The binder covers an exposed strand near the N-terminus of its target, a 2OG-Fe(II) oxygenase, along with the largely hydrophobic surface beside it. The binder's third strand pairs with that strand, and its helix lies alongside. All structures and binding outcomes here are computed rather than measured.

Target: MIGSTHPLLQMWGYKYRHDQPATHPHADFAAVNVNFWITADAANQNPDSGGLIVYDIEAPKEWDFDTYNRQGNRISDFLQESAAQSIAIPYRCNRAVIFNSDLFHATAPLAFLPGYANQRINITNAVR

Starting binder: MIYYYYDVTAFDADGNILLRRQYVSEGEPMEISELREIIVRLLIDNESVKVVGIFEYVEERPSN

Predicted complex (target, then binder):
């Protein structure tokens, strides 16, 4: 039986489809996100993309998880109404992006070489 | 004595669990680079693995 304690550290690795379109923006009310990219740069066919888009607007404190993480239309409307600015951080193997988890962010569109060995892999750390 | 446990779970694209493993480190936590390498190997070596999670727990046991 797993005990009642919560984990101290969570690490997640994700492997993406080579041509995955951009995700809708979302927030993750953790303290800090650390995103680290693994797959060699040679697999990325569009070096100006394939990374992360980070907005300068935090999710409102009163929004619940479903609203700030999953309701893409509402999030997009909010970002537009707030005149949110964003930065695009291009994909680069061994690049770490550290950002406040409350900020809205999205994965940029992917154009990686086909084949499972070329798929974009990232590691995400959430610290409590 | 402090023991650090690392529960590793690998998932396919549908969320099915493909593998579970546990690592234990006595006295000090595993290095982040070691944990990262575990995840990367699972993702690269296994076409069907899409997501890997590692969860750290700590337990203090009496030594005497």
């Amino acid at each position: 039986m797993i005990g009642s304690t919560h984990p101290l550290l969570q690490m997640w690795g994700y492997k993406y489809r080579h041509d995955q379109p951009a995700t809708h923006p979302h927030a993750d009310f953790a303290a800090v996100n650390v995103n680290f990219w693994i797959t060699a740069d040679a697999a990325n066919q569009n070096p100006d993309s394939g990374g992360l888009i980070v907005y300068d607007i935090e999710a409102p404190k009163e929004w619940d998880f479903d609203t700030y993480n999953r309701q893409g239309n509402r999030i997009s409307d909010f970002l537009q109404e707030s005149a949110a600015q964003s930065i695009a951080i291009p994909y680069r193997c061994n690049r770490a992006v550290i950002f406040n988890s409350d900020l809205f962010h999205a994965t940029a569109p992917l154009a990686f070489l086909p084949g499972y060995a070329n798929q974009r892999i990232n590691i995400t750390n959430a610290v409590r | 004595m402090i023991y650090y446990y690392y529960d590793v779970t690998a998932f396919d694209a549908d969320g099915n669990i493909l593998l579970r493993r546990q690592y234990v480190s006595e006295g000090e936590p595993m290095e982040i680079s070691e944990l990262r390498e575990i995840i990367v190997r699972l993702l690269i070596d296994n076409e069907s693995v899409k997501v890997v999670g590692i969860f750290e727990y700590v337990e203090e046991r009496p030594s005497n």

In the starting model, binder residues 50 to 56 run along target Leu8 to Lys15, while the helix faces target Met11, Phe36, Ile38, Ile121 and Ile123. Every replacement is made in the binder, and each variant is built on and compared with the baseline, the best design so far.

## Variant 1: helix and pairing strand

Put simply, Ile39Pro, Leu43Ile, Val51Thr and Glu56Arg are predicted to loosen the binder's grip. Arg56 reaches target His6 but gives up the backbone hydrogen bonds to target Leu8 and Leu9. Pro39 and Ile43 keep their predecessors' packing partners, though Ile43 loses the backbone bond to target Lys15 and gains one to Tyr116. Both suit a helix less well, so helix strain and shorter strand pairing are plausible causes.

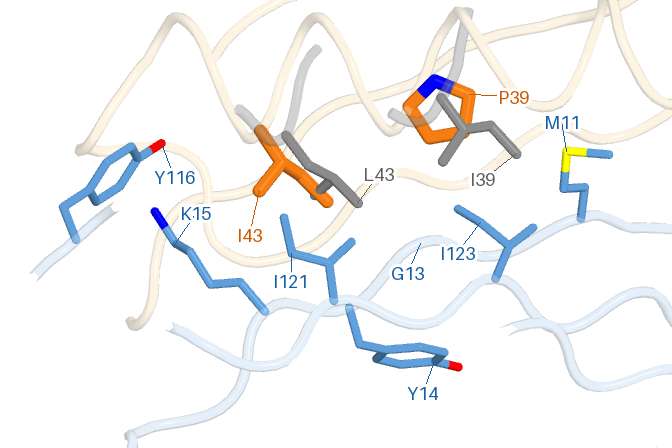
Leu43Ile and Ile39Pro near target Met11, Lys15 and Ile121, with old side chains gray, new ones orange and target residues blue. The close-ups each come from a single predicted structure, whose polar contacts are dashed; only those that persist from model to model count as bonds in the text.

## Variant 2: positions 11, 43, 44 and 55

With Phe11Met, Leu43Asn, Ile44Val and Phe55Tyr, predicted affinity falls. The model cannot place this binder reliably, so new contacts are unknown. Leu43 normally rests against target Gly13, Lys15 and Ile121, and a short, polar asparagine probably fills that space poorly.

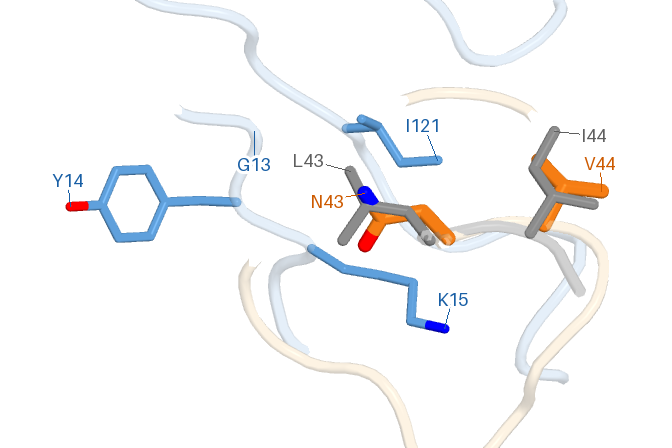
Leu43Asn and Ile44Val beside target Gly13, Tyr14, Lys15 and Ile121.

## Variant 3: positions 11, 35, 49 and 56

So, Phe11Tyr, Leu35Ala, Val49Ile and Glu56Leu versus the baseline: predicted binding is about equal. Ala35 still touches target Met11, and Tyr11 settles against target Trp12. Ile49 and Leu56 keep the existing backbone hydrogen bonds, which need no particular side chain and may explain the tolerance.

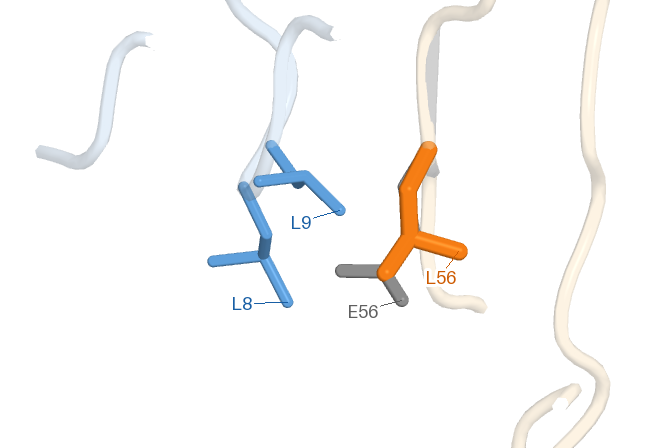
Glu56Leu beside target Leu8 and Leu9.

## Variant 4: positions 11, 43, 47 and 57

Note that Phe11His, Leu43Gln, Glu47Gly and Tyr57Lys are expected to weaken the complex greatly. No dependable docking emerges. Position 43 again turns polar, and glycine removes the side chain that lay against target Tyr116. Either could contribute.

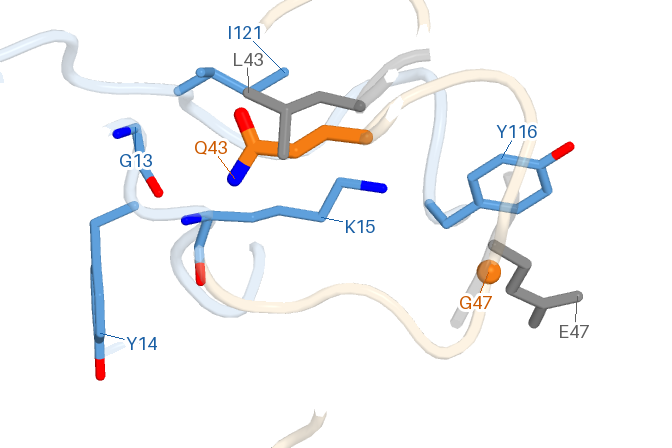
Leu43Gln and Glu47Gly near target Lys15, Tyr116 and Ile121.

## Variant 5: positions 9, 13, 44 and 60

Thr9Ile, Ala13Glu, Ile44Lys and Glu60Asp make the binder stick more tightly in the prediction. Ile44 only grazed target Tyr116 and Ile121, whereas Lys44 rests on Ile121. Lysine can lay its hydrocarbon stem on such a surface and leave its charge in water. Asp60 brushes target Ile2, and positions 9 and 13 make no lasting contact. Lys44 is the most visible explanation, though it is not isolated. All four carry forward.

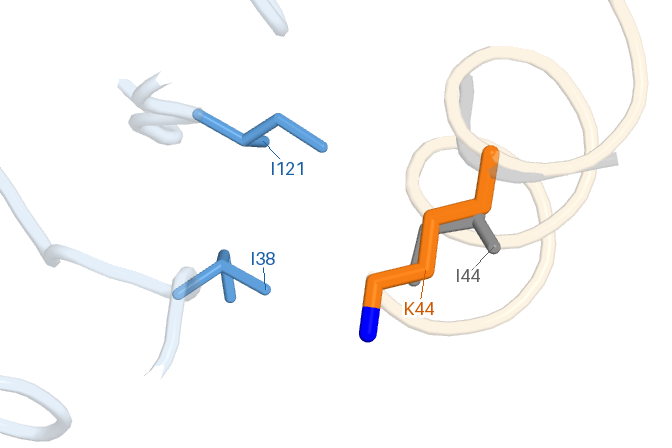
Ile44Lys beside target Ile38 and Ile121.

## Variant 6: glutamines on the strand

With Lys50Gln and Phe55Gln, computed affinity stays about where it was. Gln50 keeps the backbone pairing with target Lys15 without packing against it. Position 55 trades ring contacts with target Pro7, Gln10 and Trp12 for hydrogen bonds to Gln10 and the Leu9 backbone, apparently an even exchange.

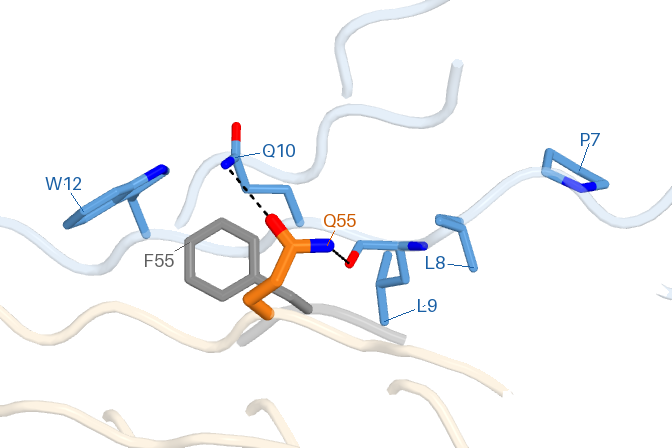
Phe55Gln beside target Pro7, Leu9, Gln10 and Trp12.

## Variant 7: positions 1 and 50

Set against the baseline, Met1Leu with Lys50Arg is predicted to bind about the same. Binder residue 1 has no stable contact either way. Arg50 adds hydrogen bonds to target Gln119 and the Lys15 backbone, but brings its positive charge near target Lys15 and Arg17. These effects may cancel.

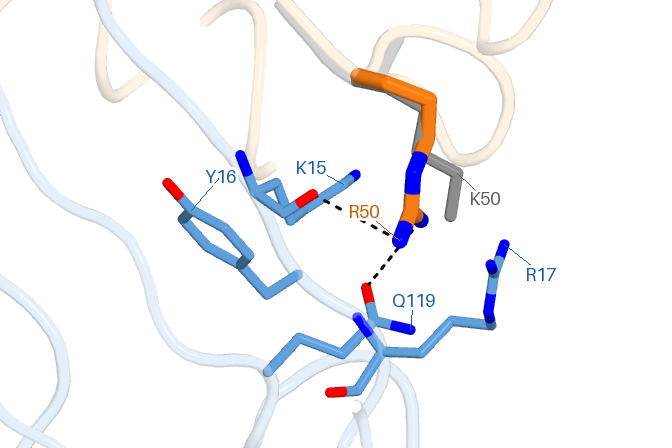
Lys50Arg near target Lys15, Arg17 and Gln119.

## Variant 8: along the pairing strand

Val51Pro, Phe55Ile, Glu56Ile and Asp60Glu are expected to leave the complex about as strong. The binder shifts, however: Ile56 pairs with target Met11 instead of Leu8 and Leu9, and Pro51 trades packing on target Trp12 and Tyr14 for a backbone bond to Tyr116. A similar outcome can hide a different arrangement.

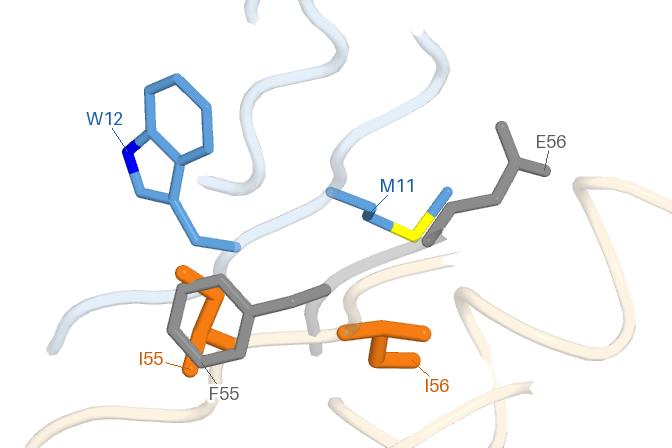
Glu56Ile and Phe55Ile near target Met11 and Trp12, with the old binder laid onto the new pose.

## Variant 9: positions 35, 43, 52 and 55

Put simply, Leu35Lys, Leu43Phe, Val52Tyr and Phe55Arg give a looser predicted hold. Phe43 keeps leucine's packing partners and adds target Tyr14, but binder residues 43, 46 and 49 all lose their backbone bonds to target Lys15. The bulky ring may displace the helix end and following loop. Arg55 also gives up the phenylalanine's packing and merely skims target Leu8.

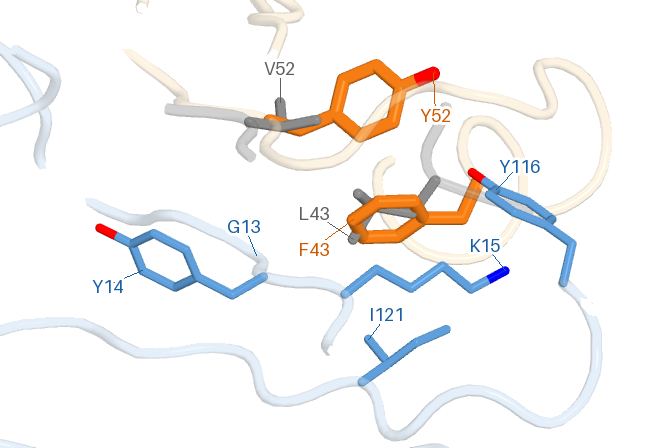
Leu43Phe and Val52Tyr near target Gly13, Tyr14, Lys15 and Ile121.

## Variant 10: positions 40, 50, 55 and 57

With Val40Ile, Lys50Glu, Phe55Val and Tyr57Met, modelled affinity holds roughly steady. Ile40 adds target Ile123 to its Ile38 contact, while positions 55 and 57 lose most or all of their packing. Glu50 keeps the backbone pairing with target Lys15. Reversing the charge there brings no evident net benefit in this combination.

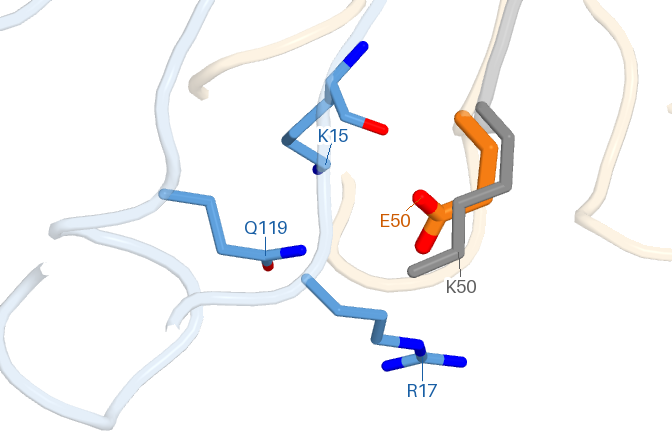
Lys50Glu near target Lys15, Arg17 and Gln119.

## Variant 11: positions 40 and 57

So, Val40Ala and Tyr57Arg versus the baseline: the variant is predicted to bind tighter. Ala40 still meets target Ile38, and alanine suits a helix better than valine. Arg57 abandons the tyrosine's contacts with target Thr5, His6 and Pro7, while binder Tyr4 and Glu56 now engage His6. With other contacts lost too, the cause of the gain is unclear. Both replacements join the baseline.

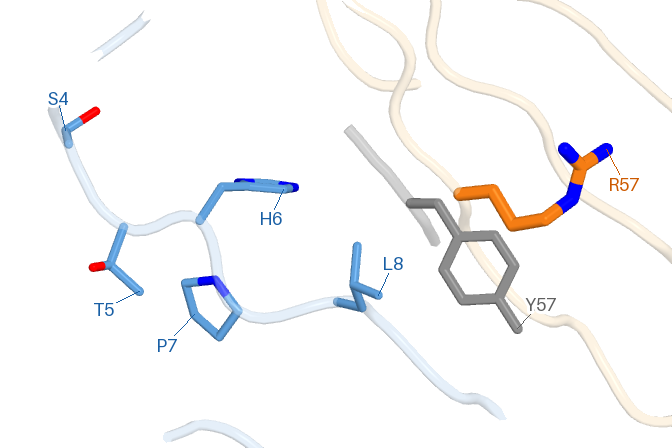
Tyr57Arg beside target Thr5, His6, Pro7 and Leu8.

## Variant 12: positions 2, 39, 51 and 53

Ile2Leu, Ile39Ala, Val51Ser and Gly53Pro are expected to strengthen the complex. Ala39 leaves target Met11 and only grazes Ile123, and Ser51 keeps target Tyr14 but releases Trp12. Pro53 makes only light contact, and Leu2 nothing lasting. Meanwhile, binder Leu43 and Lys50 gain packing on Tyr14, and Lys44 returns to target Ile121. Smaller side chains may let their neighbours seat better. All four are kept.

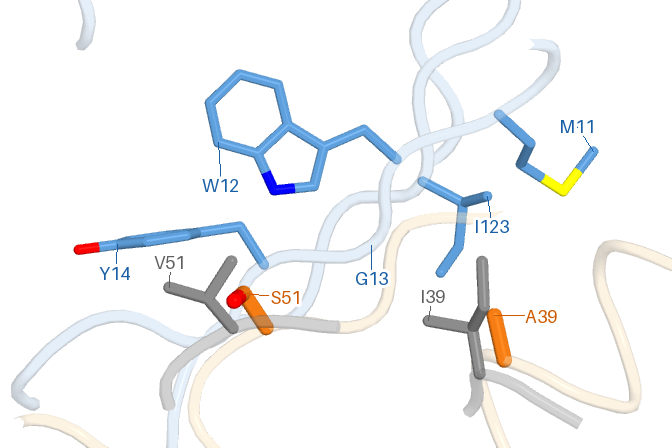
Val51Ser and Ile39Ala near target Met11, Trp12, Tyr14 and Ile123.

## Variant 13: the helix and following loop

Leu35Gln, Ala40Pro, Lys44Asp and Glu47Tyr are predicted to make the binder stick far less tightly. Its position becomes uncertain. Proline probably disrupts the helix opposite target Ile38, and aspartate lacks the long stem that Lys44 lays across target Ile38 and Ile121.

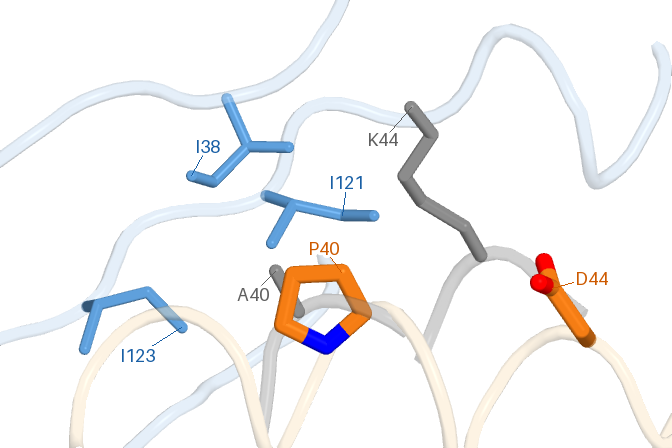
Lys44Asp and Ala40Pro near target Ile38, Ile121 and Ile123, with the variant laid onto the earlier design's pose.

## Variant 14: positions 43, 56, 57 and 60

With Leu43Ile, Glu56Asp, Arg57Ala and Asp60Asn, predicted affinity falls sharply. Ile43 keeps leucine's contacts, so the visible damage lies along the strand. Asp56 touches target Leu8 and Leu9 but no longer pairs with the Leu8 backbone, Ala57 leaves target Pro7, and Asn60 loses target Met1 and Gly3. That end of the strand appears to peel away.

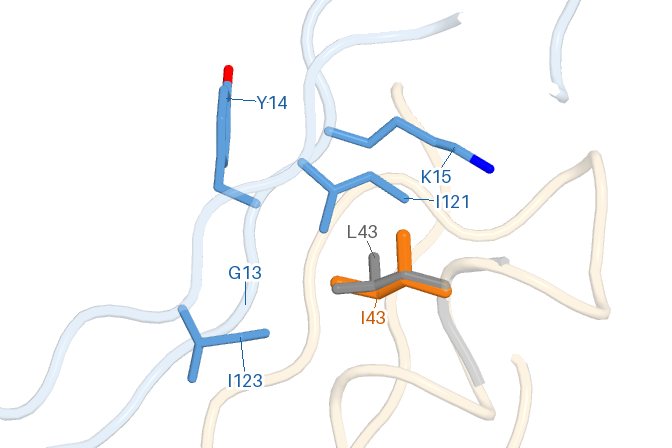
Leu43Ile beside target Gly13, Tyr14, Lys15 and Ile121.

## Variant 15: positions 20 and 55

Arg20Lys with Phe55Gln comes out about level with the baseline in predicted binding. Position 20 has no regular target partner. Gln55 gives up packing on target Leu8 and Leu9, while binder Glu56 gains a backbone bond to Leu9. Once again, the ring looks dispensable.

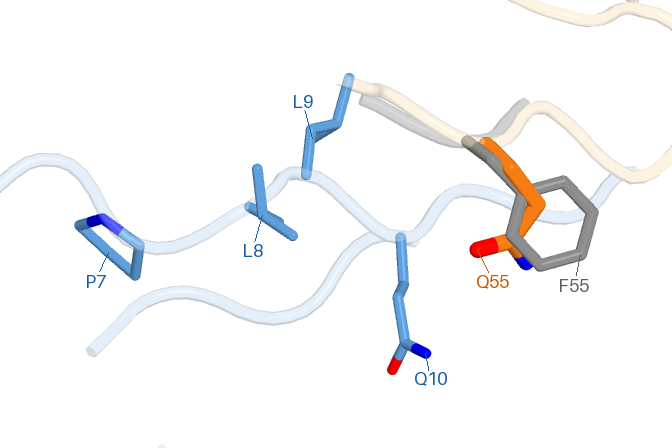
Phe55Gln beside target Leu8, Leu9 and Gln10.

## Variant 16: positions 40, 46, 55 and 57

Note that Ala40Ser, Asn46Lys, Phe55Asp and Arg57His are expected to weaken the complex severely. The model finds no convincing placement. Serine would put a hydroxyl against target Ile38, and aspartate, a poor strand former, a charge beside target Leu8 and Leu9. Losing Asn46 might also reshape the loop that holds target Lys15.

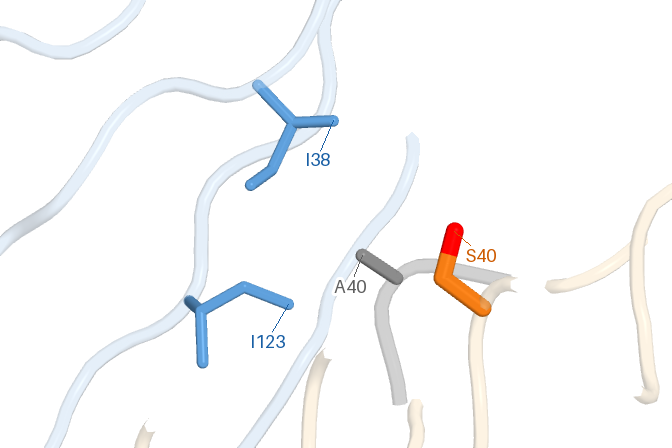
Ala40Ser near target Ile38 and Ile123, with the variant laid onto the earlier design's pose.

## Variant 17: positions 35, 39, 40 and 59

Put simply, Leu35Met, Ala39Leu, Ala40Gly and Glu59Ser leave the predicted grip much as before. Met35 adds target Gln10, Leu39 reaches target Met11 and Trp12, and Ser59 bonds to the target's Gly3 backbone. However, Gly40 loses target Ile38 and binder Leu43 loses target Tyr14, which may offset those additions.

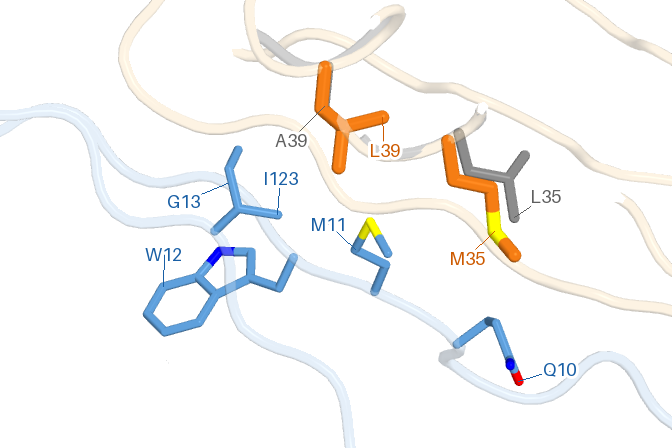
Ala39Leu and Leu35Met near target Gln10, Met11 and Trp12.

## Variant 18: the loop and pairing strand

With Glu47Leu, Lys50Arg, Pro53Met and Phe55Ile, computed affinity drops. Leu47 still lies on target Tyr116, Met53 meets target Trp12, and Ile55 moves from target Leu8 and Leu9 to Gln10. Arg50 bonds to target Gln119 but leaves Tyr14 and sits near the like charge of Lys15, while binder Lys44 loses target Ile121. Since arginine was tolerated earlier, the combination may be responsible.

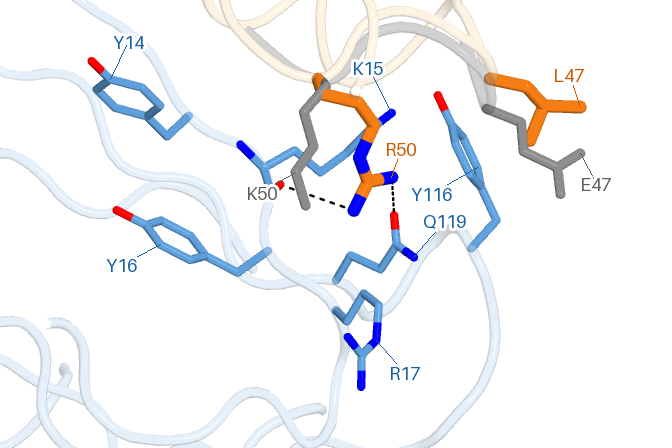
Lys50Arg and Glu47Leu near target Tyr14, Lys15, Tyr116 and Gln119.

## What the target asks of a binder

The best design is variant 12, which also inherits the replacements of variants 5 and 11. It has a confidently modelled interface and is predicted to bind far better than the start.

Final binder: MLYYYYDVIAFDEDGNILLRRQYVSEGEPMEISELREIAARLLKDNESVKSVPIFERVEDRPSN

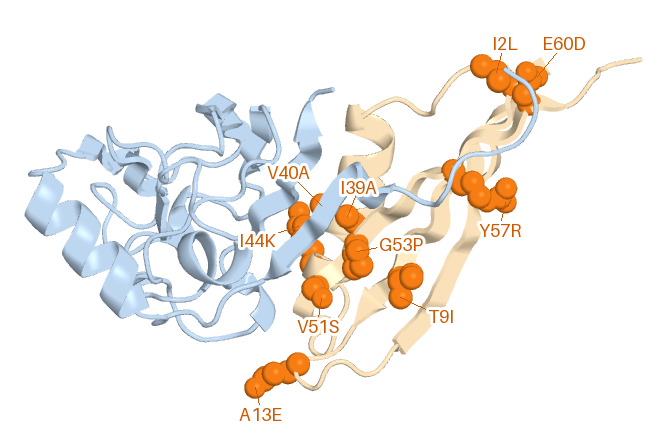
The whole final complex, with the target pale blue, the binder pale orange and side chains that differ from the start as orange spheres.

The predictions favor long backbone pairing, with binder residues 50, 52, 54, 56, 58 and 60 following the target from Lys15 back to Gly3, and binder residues 43, 46 and 49 also holding Lys15. Side chains at 50 and 55 can vary considerably. Arg57 lies on target Pro7 in the final model, and Asp60 on target Met1.

On the helix, they favor leucine at 43, against target Gly13, Tyr14 and Ile121. Every variant that changes it fares worse, whether the substitute is polar, aromatic or beta-branched, although always alongside other replacements. Around it, the preferred set is alanine at 39 and 40, a long-stemmed lysine at 44 over target Ile38 and Ile121, and a small residue at strand position 51. A nonpolar residue at 35 covers target Met11, and Arg36, never varied, spans target Met11, Phe36 and Ile123. Glu47, against target Tyr116, is also worth keeping, since all its replacements occur in variants predicted to be weaker.

With the same caution about grouped changes, the predictions argue against proline in the helix, aspartate at 44, 55 or 56, and anything that shortens the strand pairing or pulls the binder's loop off target Lys15.